Substitutions in a nanobody against a RelE/ParE family toxin

The target is a type II toxin-antitoxin system RelE/ParE family toxin from Robiginitomaculaceae.

Target sequence: MRRVKWAEKAEAEFLEAIDYISDDNPNAAEAVRQRIIETANLLGRRPIGRPGRMLNVYEKTVLKTSYILAYEVTDEEINIIRVIHSAQNWTPQNWPKD

Starting nanobody, numbered sequentially along the chain: QVQLQESGGGLVQAGGSLRLSCAASGSIISLYRNTWYRQAPGKQREWVATMVIETVIRYASSVEGRFTLSRDNAKNTVYLQMNSLKPEDTAVYYCNLEKPRADYWGQGTQVTVSS

The two are predicted to dock like this:
Amino acid sequence: MRRVKWAEKAEAEFLEAIDYISDDNPNAAEAVRQRIIETANLLGRRPIGRPGRMLNVYEKTVLKTSYILAYEVTDEEINIIRVIHSAQNWTPQNWPKD
Amino acid sequence: QVQLQESGGGLVQAGGSLRLSCAASGSIISLYRNTWYRQAPGKQREWVATMVIETVIRYASSVEGRFTLSRDNAKNTVYLQMNSLKPEDTAVYYCNLEKPRADYWGQGTQVTVSS
């Protein structure tokens, strides 16, 4: 098993994603939060992700949500580096500014 | 209307223990960064501990190893277990819930550690 850690940017993106949903539906926000955390934890147990768009970065879709985890892998760790809204929803005009 | 109620403070001898509670109403506590701060008279407010996710918890170096942050989502409550208390831990302790567009504070609970 690999330890799962979170980069500071991924933590911020995670909180931003949850905040975005919680304005309309706090219970849906909690459900998405749990799915993201569960997916991140599974990455430490099993090599279930795929090579992403950037060199040496892997991606795993969080099922039943619009979110993707980008992460790095070492022998001992999974490092969650980004929490990304799916590519179908990103444009240059929609890049996070905070 | 998010409201935070801290409890569990009091007077304790050095070496003793206390458990602080922060019960939230009007929102789901797990959707926030959960933080404890403290402020001694005449000093600036000091960060104590933060939980972002149940497995991502950080402590100030002055309390690490002695304090433990936890959360009970069913009770919508955050706890700070404080062991091996020192007179330097004497302060008003504040519970904080923070997310990008919202920031909520409790009124504080006094902790006094006598030598």

All structures and binding outcomes here are a model's predictions, not laboratory measurements.

The first mutant is K99R, in the binder's CDR3. The lysine forms a salt bridge with target D19 and a hydrogen bond with target S22. The substitution is predicted to improve binding. Arginine gives up the S22 bond but pairs with both D19 and D23, probably helped by its long reach and broad charged end. This mutant becomes the incumbent, the best design so far.

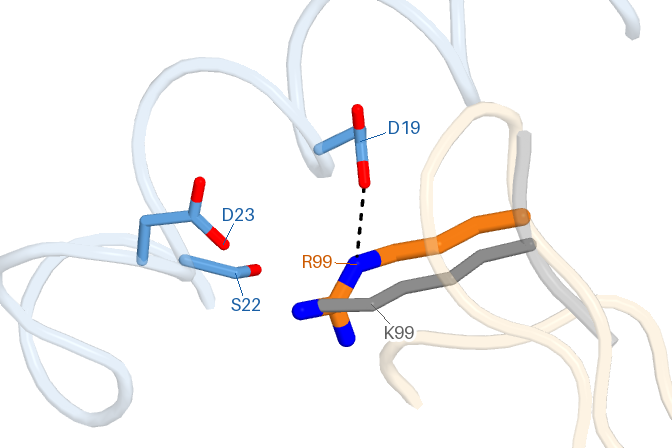
K99R beside target D19, S22 and D23, with the old side chain gray, the new one orange and target residues blue. These views use one predicted model apiece and draw its polar contacts as dashes; the description keeps to bonds found in a majority of the models.

Next comes L31W+Y32W+I53M. In CDR1, L31 rests against target I18, P26, A29 and E30, while Y32 grazes L15; in CDR2, I53 meets target W6, F14 and I37. The modelled interaction gets much weaker. W31 trades P26, A29 and E30 for target D19, S22 and R33, W32 makes no lasting contact, and M53 adds E11. Tryptophan may be too large for the leucine's site, though the substitutions cannot be separated.

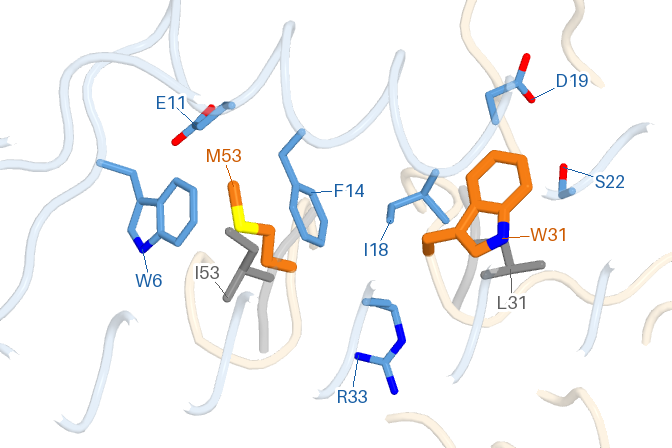
L31W and I53M among target W6, F14, I18, S22 and R33.

L31D changes only the leucine that covers target I18, P26, A29 and E30. It is predicted to impair binding severely. Aspartate keeps just I18 and brings a negative charge near E30, so lost hydrophobic contact and repulsion probably both contribute.

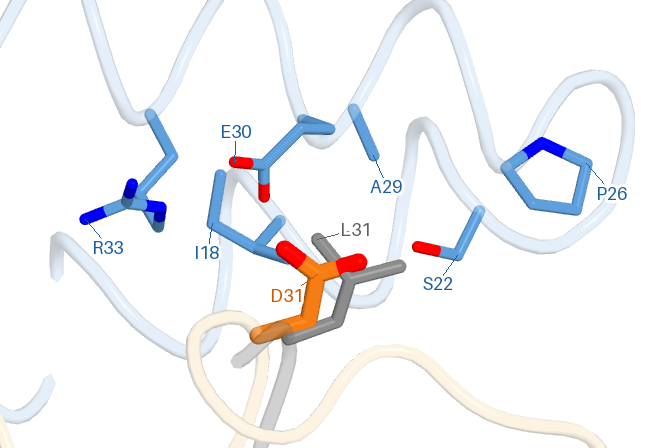
L31D with target I18, P26, A29 and E30.

In S30K+E54D+P100R, binder S30 starts out hydrogen-bonded to target E30, binder E54 pairs with target R33, and P100 lies against target L15, E16 and D19. Predicted binding falls sharply. The model cannot place this mutant reliably, leaving no contacts to explain the loss.

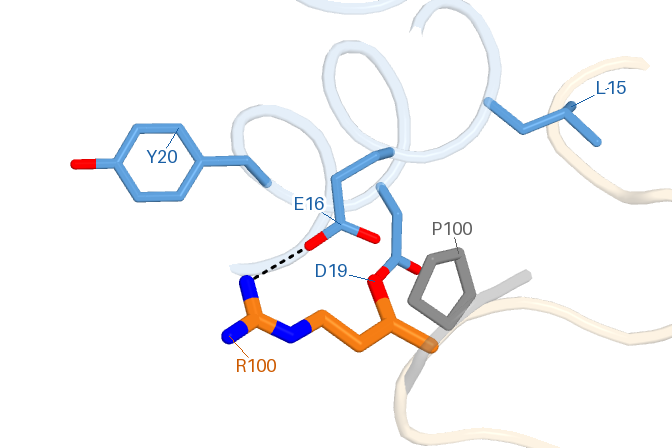
P100R near target L15, E16, D19 and Y20.

R58K alters a CDR2 arginine that forms a salt bridge with target E11. The modelled interaction is essentially unchanged. Lysine makes the same bridge, suggesting that either positive side chain serves. The incumbent stays.

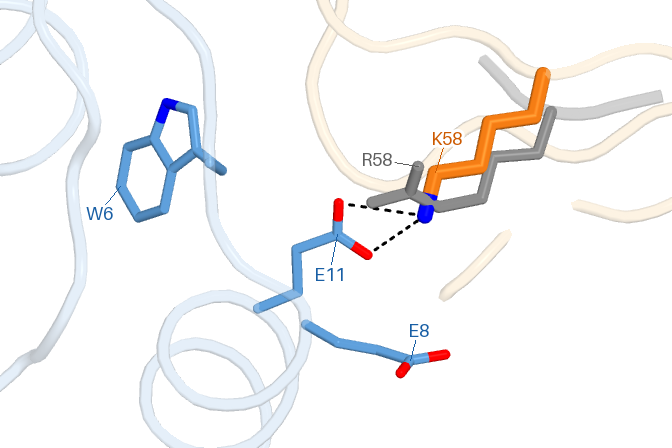
R58K near target W6, E8 and E11.

Now consider I28R+I29V+R99K. Binder I28 touches target P26, I29 has no stable partner, and R99 bridges target D19 and D23. Predicted binding stays about level, and the mutant is not kept. R28 adds a hydrogen bond to target N27 and K99 reaches both aspartates and S22, but binder L31 loses P26 and E30. Gains and losses may cancel.

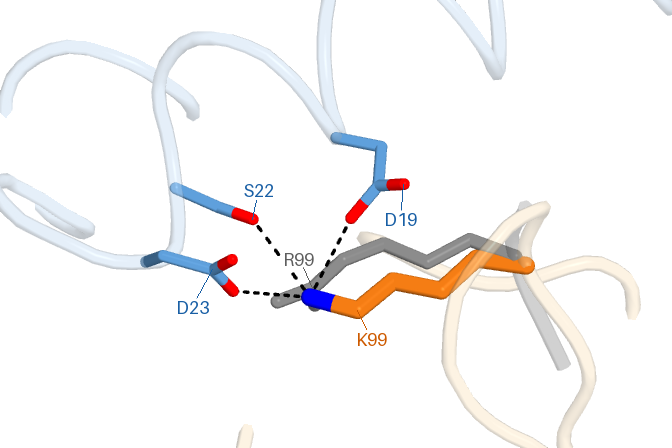
R99K beside target D19, S22 and D23.

S30W+Y32N+P100D replaces the serine bonded to target E30, the tyrosine at the edge of L15, and the proline against L15, E16 and D19. The modelled interaction becomes far weaker, with no dependable binding geometry. An aspartate could be repelled by target E16 and D19, and tryptophan could crowd the serine's site, but both ideas are conjecture.

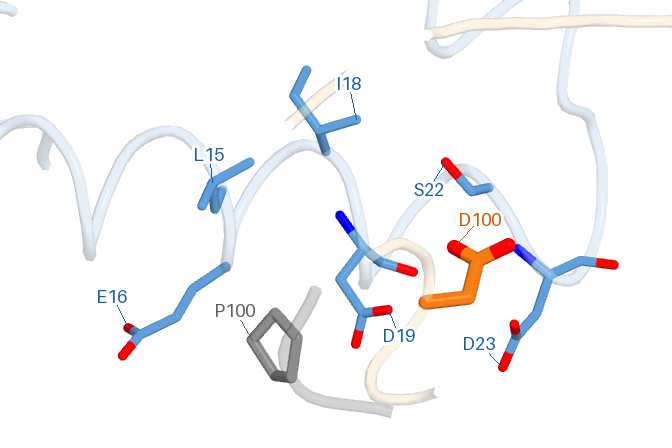
P100D, overlaid on the incumbent's pose, near target L15, E16 and D19.

L31F+R58K+P100R changes the leucine beside target I18 and P26, the arginine paired with E11, and the proline over L15, E16 and D19. This combination is predicted to impair binding greatly, and its placement is uncertain. Since R58K was neutral alone, suspicion falls on the other substitutions, particularly P100R, which also appeared in an earlier poor mutant.

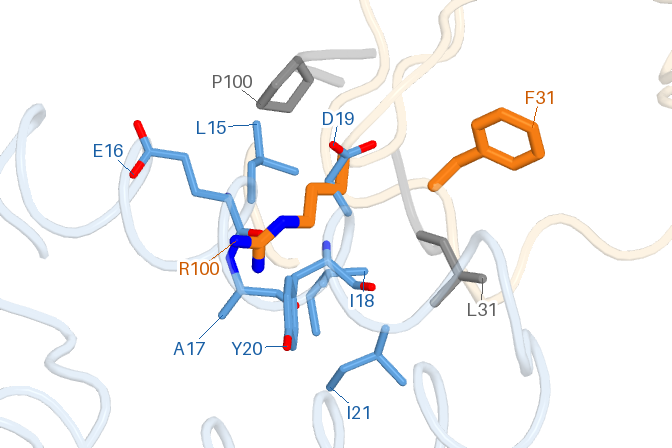
L31F and P100R, overlaid on the incumbent's pose, along target L15, E16, I18 and D19.

In S30Y+E54Q+R101L, the original binder residues all make polar contacts: S30 with target E30, E54 with target R33, and CDR3's R101 with D19 and D23. Predicted binding is much poorer, and no trustworthy complex emerges. Removing the charges that sustain those salt bridges is a plausible cause, as is added bulk at position 30.

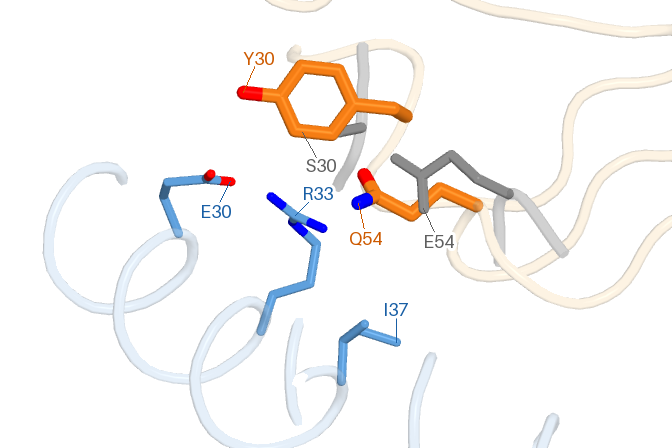
S30Y and E54Q near target E30, R33 and I37.

I28R+L31F+R58K revisits the isoleucine on target P26, the leucine among I18, P26, A29 and E30, and the arginine paired with E11. The modelled interaction gets stronger. R28 keeps P26 and hydrogen-bonds to N27, F31 retains the leucine's partners and adds S22, and K58 still pairs with E11. Binder R33 also gains a salt bridge to E11, while I53 loses target F14.

The phenyl ring may fill its site more fully, though no mutant isolates it. L31F and R58K are evidently tolerated together, which strengthens the case against P100R. All three substitutions pass into the new incumbent.

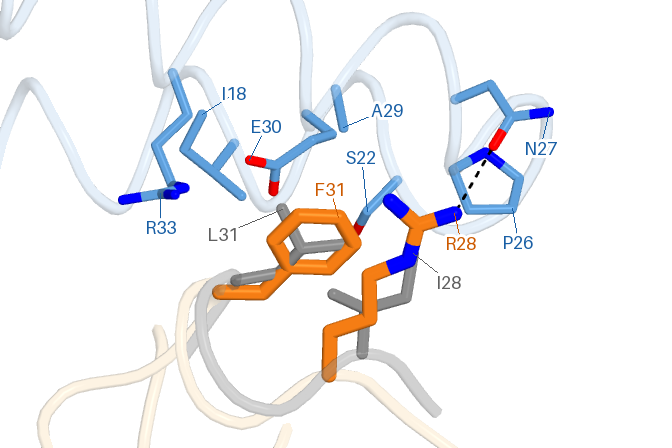
L31F and I28R with target I18, S22, P26, N27, A29 and E30.

R101Q replaces an arginine that forms salt bridges with target D19 and D23 and hydrogen-bonds to D19's backbone. It is predicted to impair binding. Glutamine only brushes D19, suggesting that a neutral polar group cannot stand in for the charge at this acidic patch.

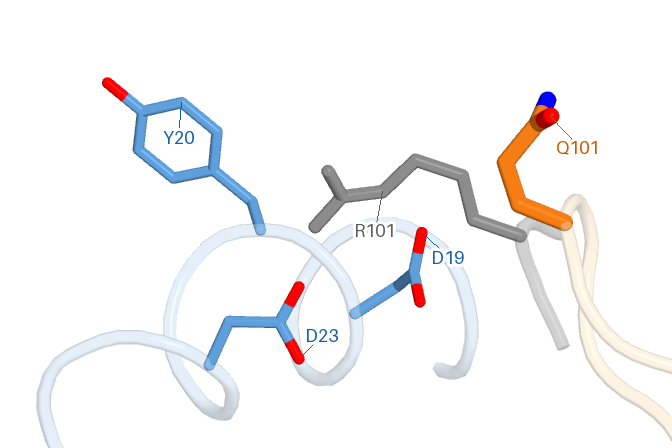
R101Q facing target D19, Y20 and D23.

E98M changes a CDR3 glutamate in marginal contact with target L15. Predicted binding hardly moves, and the incumbent remains. Methionine is just as peripheral, so this side chain probably contributes little to the interface.

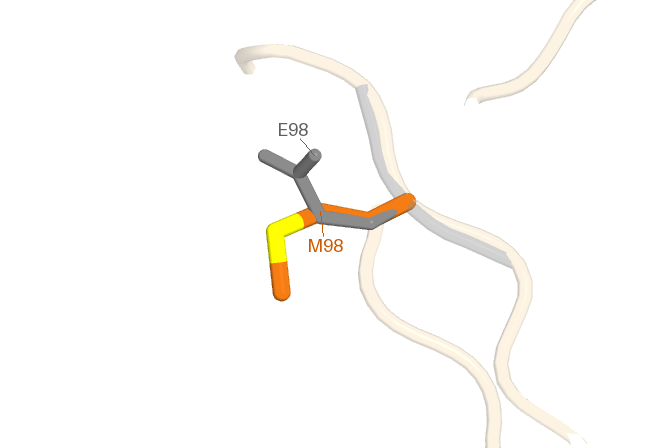
E98M, with no target residue near enough to be drawn.

R28A+Y32H+R101Q alters the binder's contacts with target P26 and N27, its light touch on L15, and its bridges from position 101 to D19 and D23. The modelled interaction weakens. A28 loses steady contact, H32 skims L15 and D19, and Q101 again only grazes D19. R101Q alone was already unfavorable, so little can be concluded about its companions.

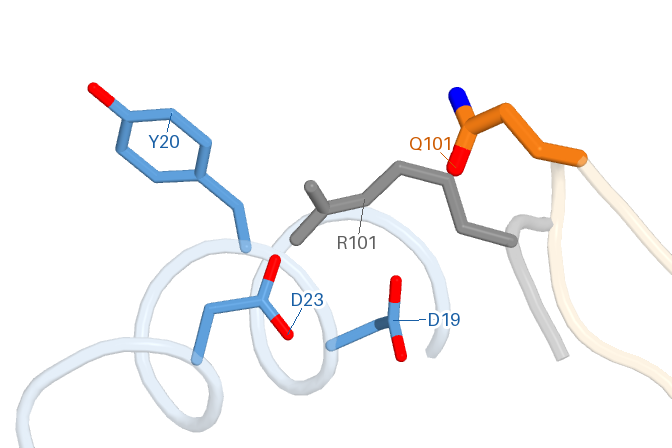
R101Q with target D19, Y20 and D23.

Y32R+R33H+R101K follows. Binder Y32 sits at the fringe of target L15, binder R33 contacts L15 and pairs with E11, and R101 holds D19 and D23. Predicted binding drops steeply, and the model finds no convincing arrangement. A shorter, mostly neutral histidine might lose the E11 bridge, but the blame cannot be assigned.

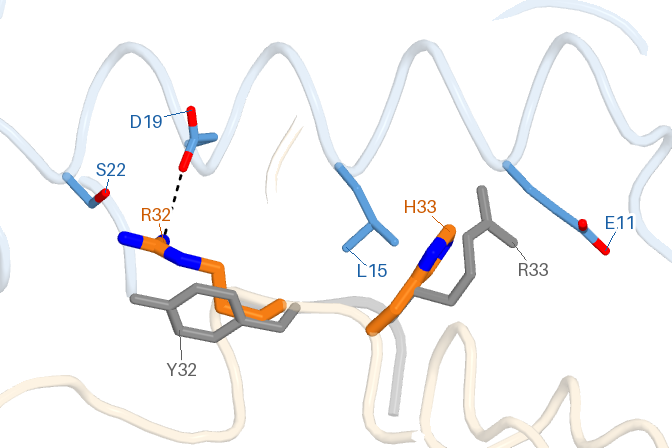
R33H and Y32R near target E11, L15, D19 and S22.

P100V changes only the proline that lies against target L15, E16 and D19. The substitution is predicted to impair binding. Valine keeps just E16, and neighboring binder R101 loses its close fit against D19 and the hydrogen bond its own backbone made there. Proline's rigid ring probably both fits this surface and shapes the loop, consistent with the poor mutants carrying arginine or aspartate here.

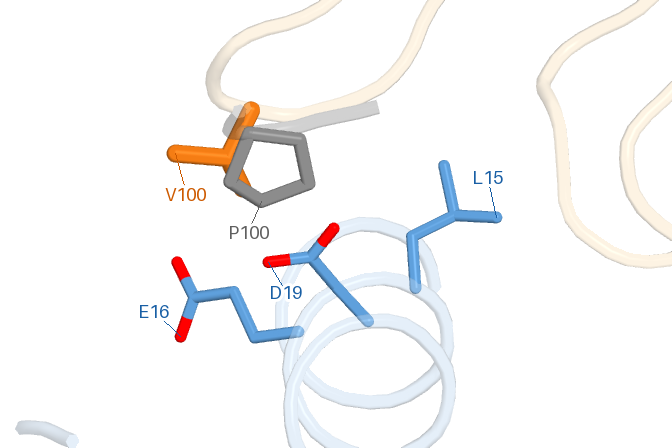
P100V beside target L15, E16 and D19.

In R28H+S30I+I53K, the outgoing binder residues are the arginine bonded to target N27, the serine bonded to E30, and the isoleucine against W6. The modelled interaction is far weaker, with no reliable placement. Isoleucine cannot reproduce the serine's side-chain hydrogen bond, and lysine brings charge to a hydrophobic patch; either could matter.

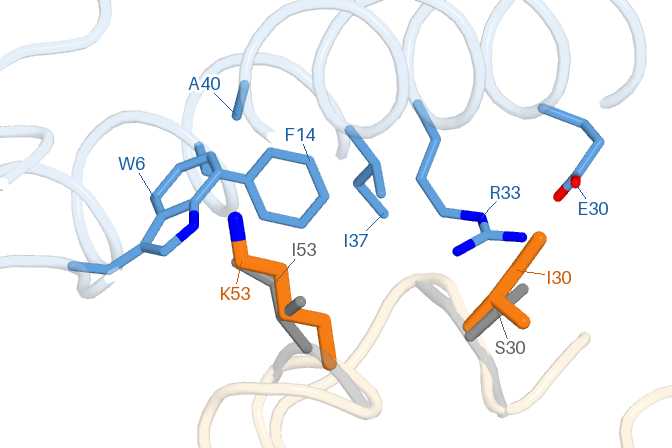
I53K and S30I, overlaid on the incumbent's pose, near target W6, F14, E30, R33 and I37.

F31Y adds a hydroxyl to the ring that contacts target I18, S22, P26, A29 and E30. Predicted binding declines. Tyrosine hydrogen-bonds to the backbone of P26 and E30 but loses its snug contact with S22 and P26. Nearby, binder R28 trades P26 for a salt bridge with E30, and binder S30 loses its bond to E30. Accommodating the hydroxyl seems to cost more than the new bonds repay.

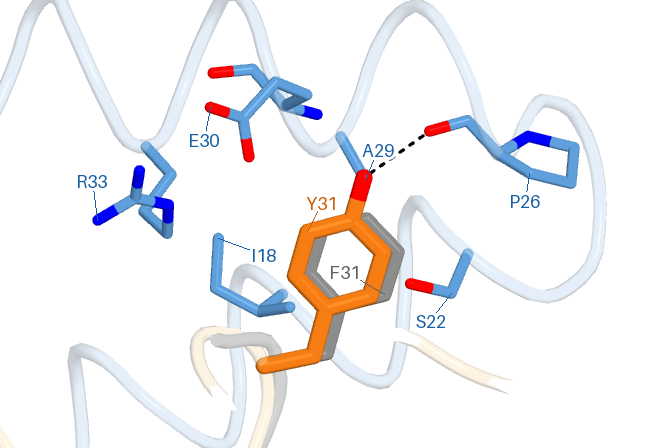
F31Y among target I18, S22, P26, A29, E30 and R33.

The best design overall is therefore I28R+L31F+R58K+K99R. It is predicted to bind far more strongly than the starting nanobody, and its interface is modelled with confidence.

Final sequence: QVQLQESGGGLVQAGGSLRLSCAASGSRISFYRNTWYRQAPGKQREWVATMVIETVIKYASSVEGRFTLSRDNAKNTVYLQMNSLKPEDTAVYYCNLERPRADYWGQGTQVTVSS

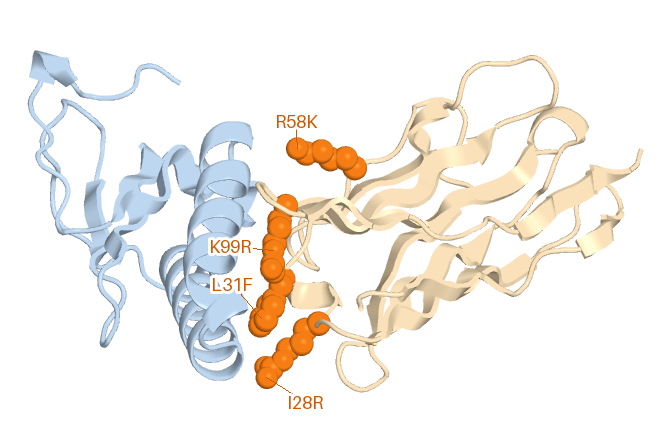
The final complex, with the target pale blue, the binder pale orange and the side chains that differ from the start as orange spheres.

Against this target, the predictions favor positive side chains facing the acidic helical surface. Binder positions 99 and 101 do best with arginine for target D19 and D23, with proline between them. Target E11 pairs with binder R33 and with either lysine or arginine at 58.

The predictions also favor well-fitted hydrophobic contacts. Position 31 suits phenylalanine or leucine against target I18, P26 and A29, while binder V52, I53 and V56 cover the patch formed by target W6, F14 and L15. The best design also keeps the small S30 for target E30 and uses R28 to reach N27, although neither was tested alone.

Avoid aspartate or tyrosine at 31, loss of charge at 101, and replacement of P100. Tryptophan at 31, larger residues at 30 and lysine at 53 also look unpromising, but that evidence comes only from combined substitutions.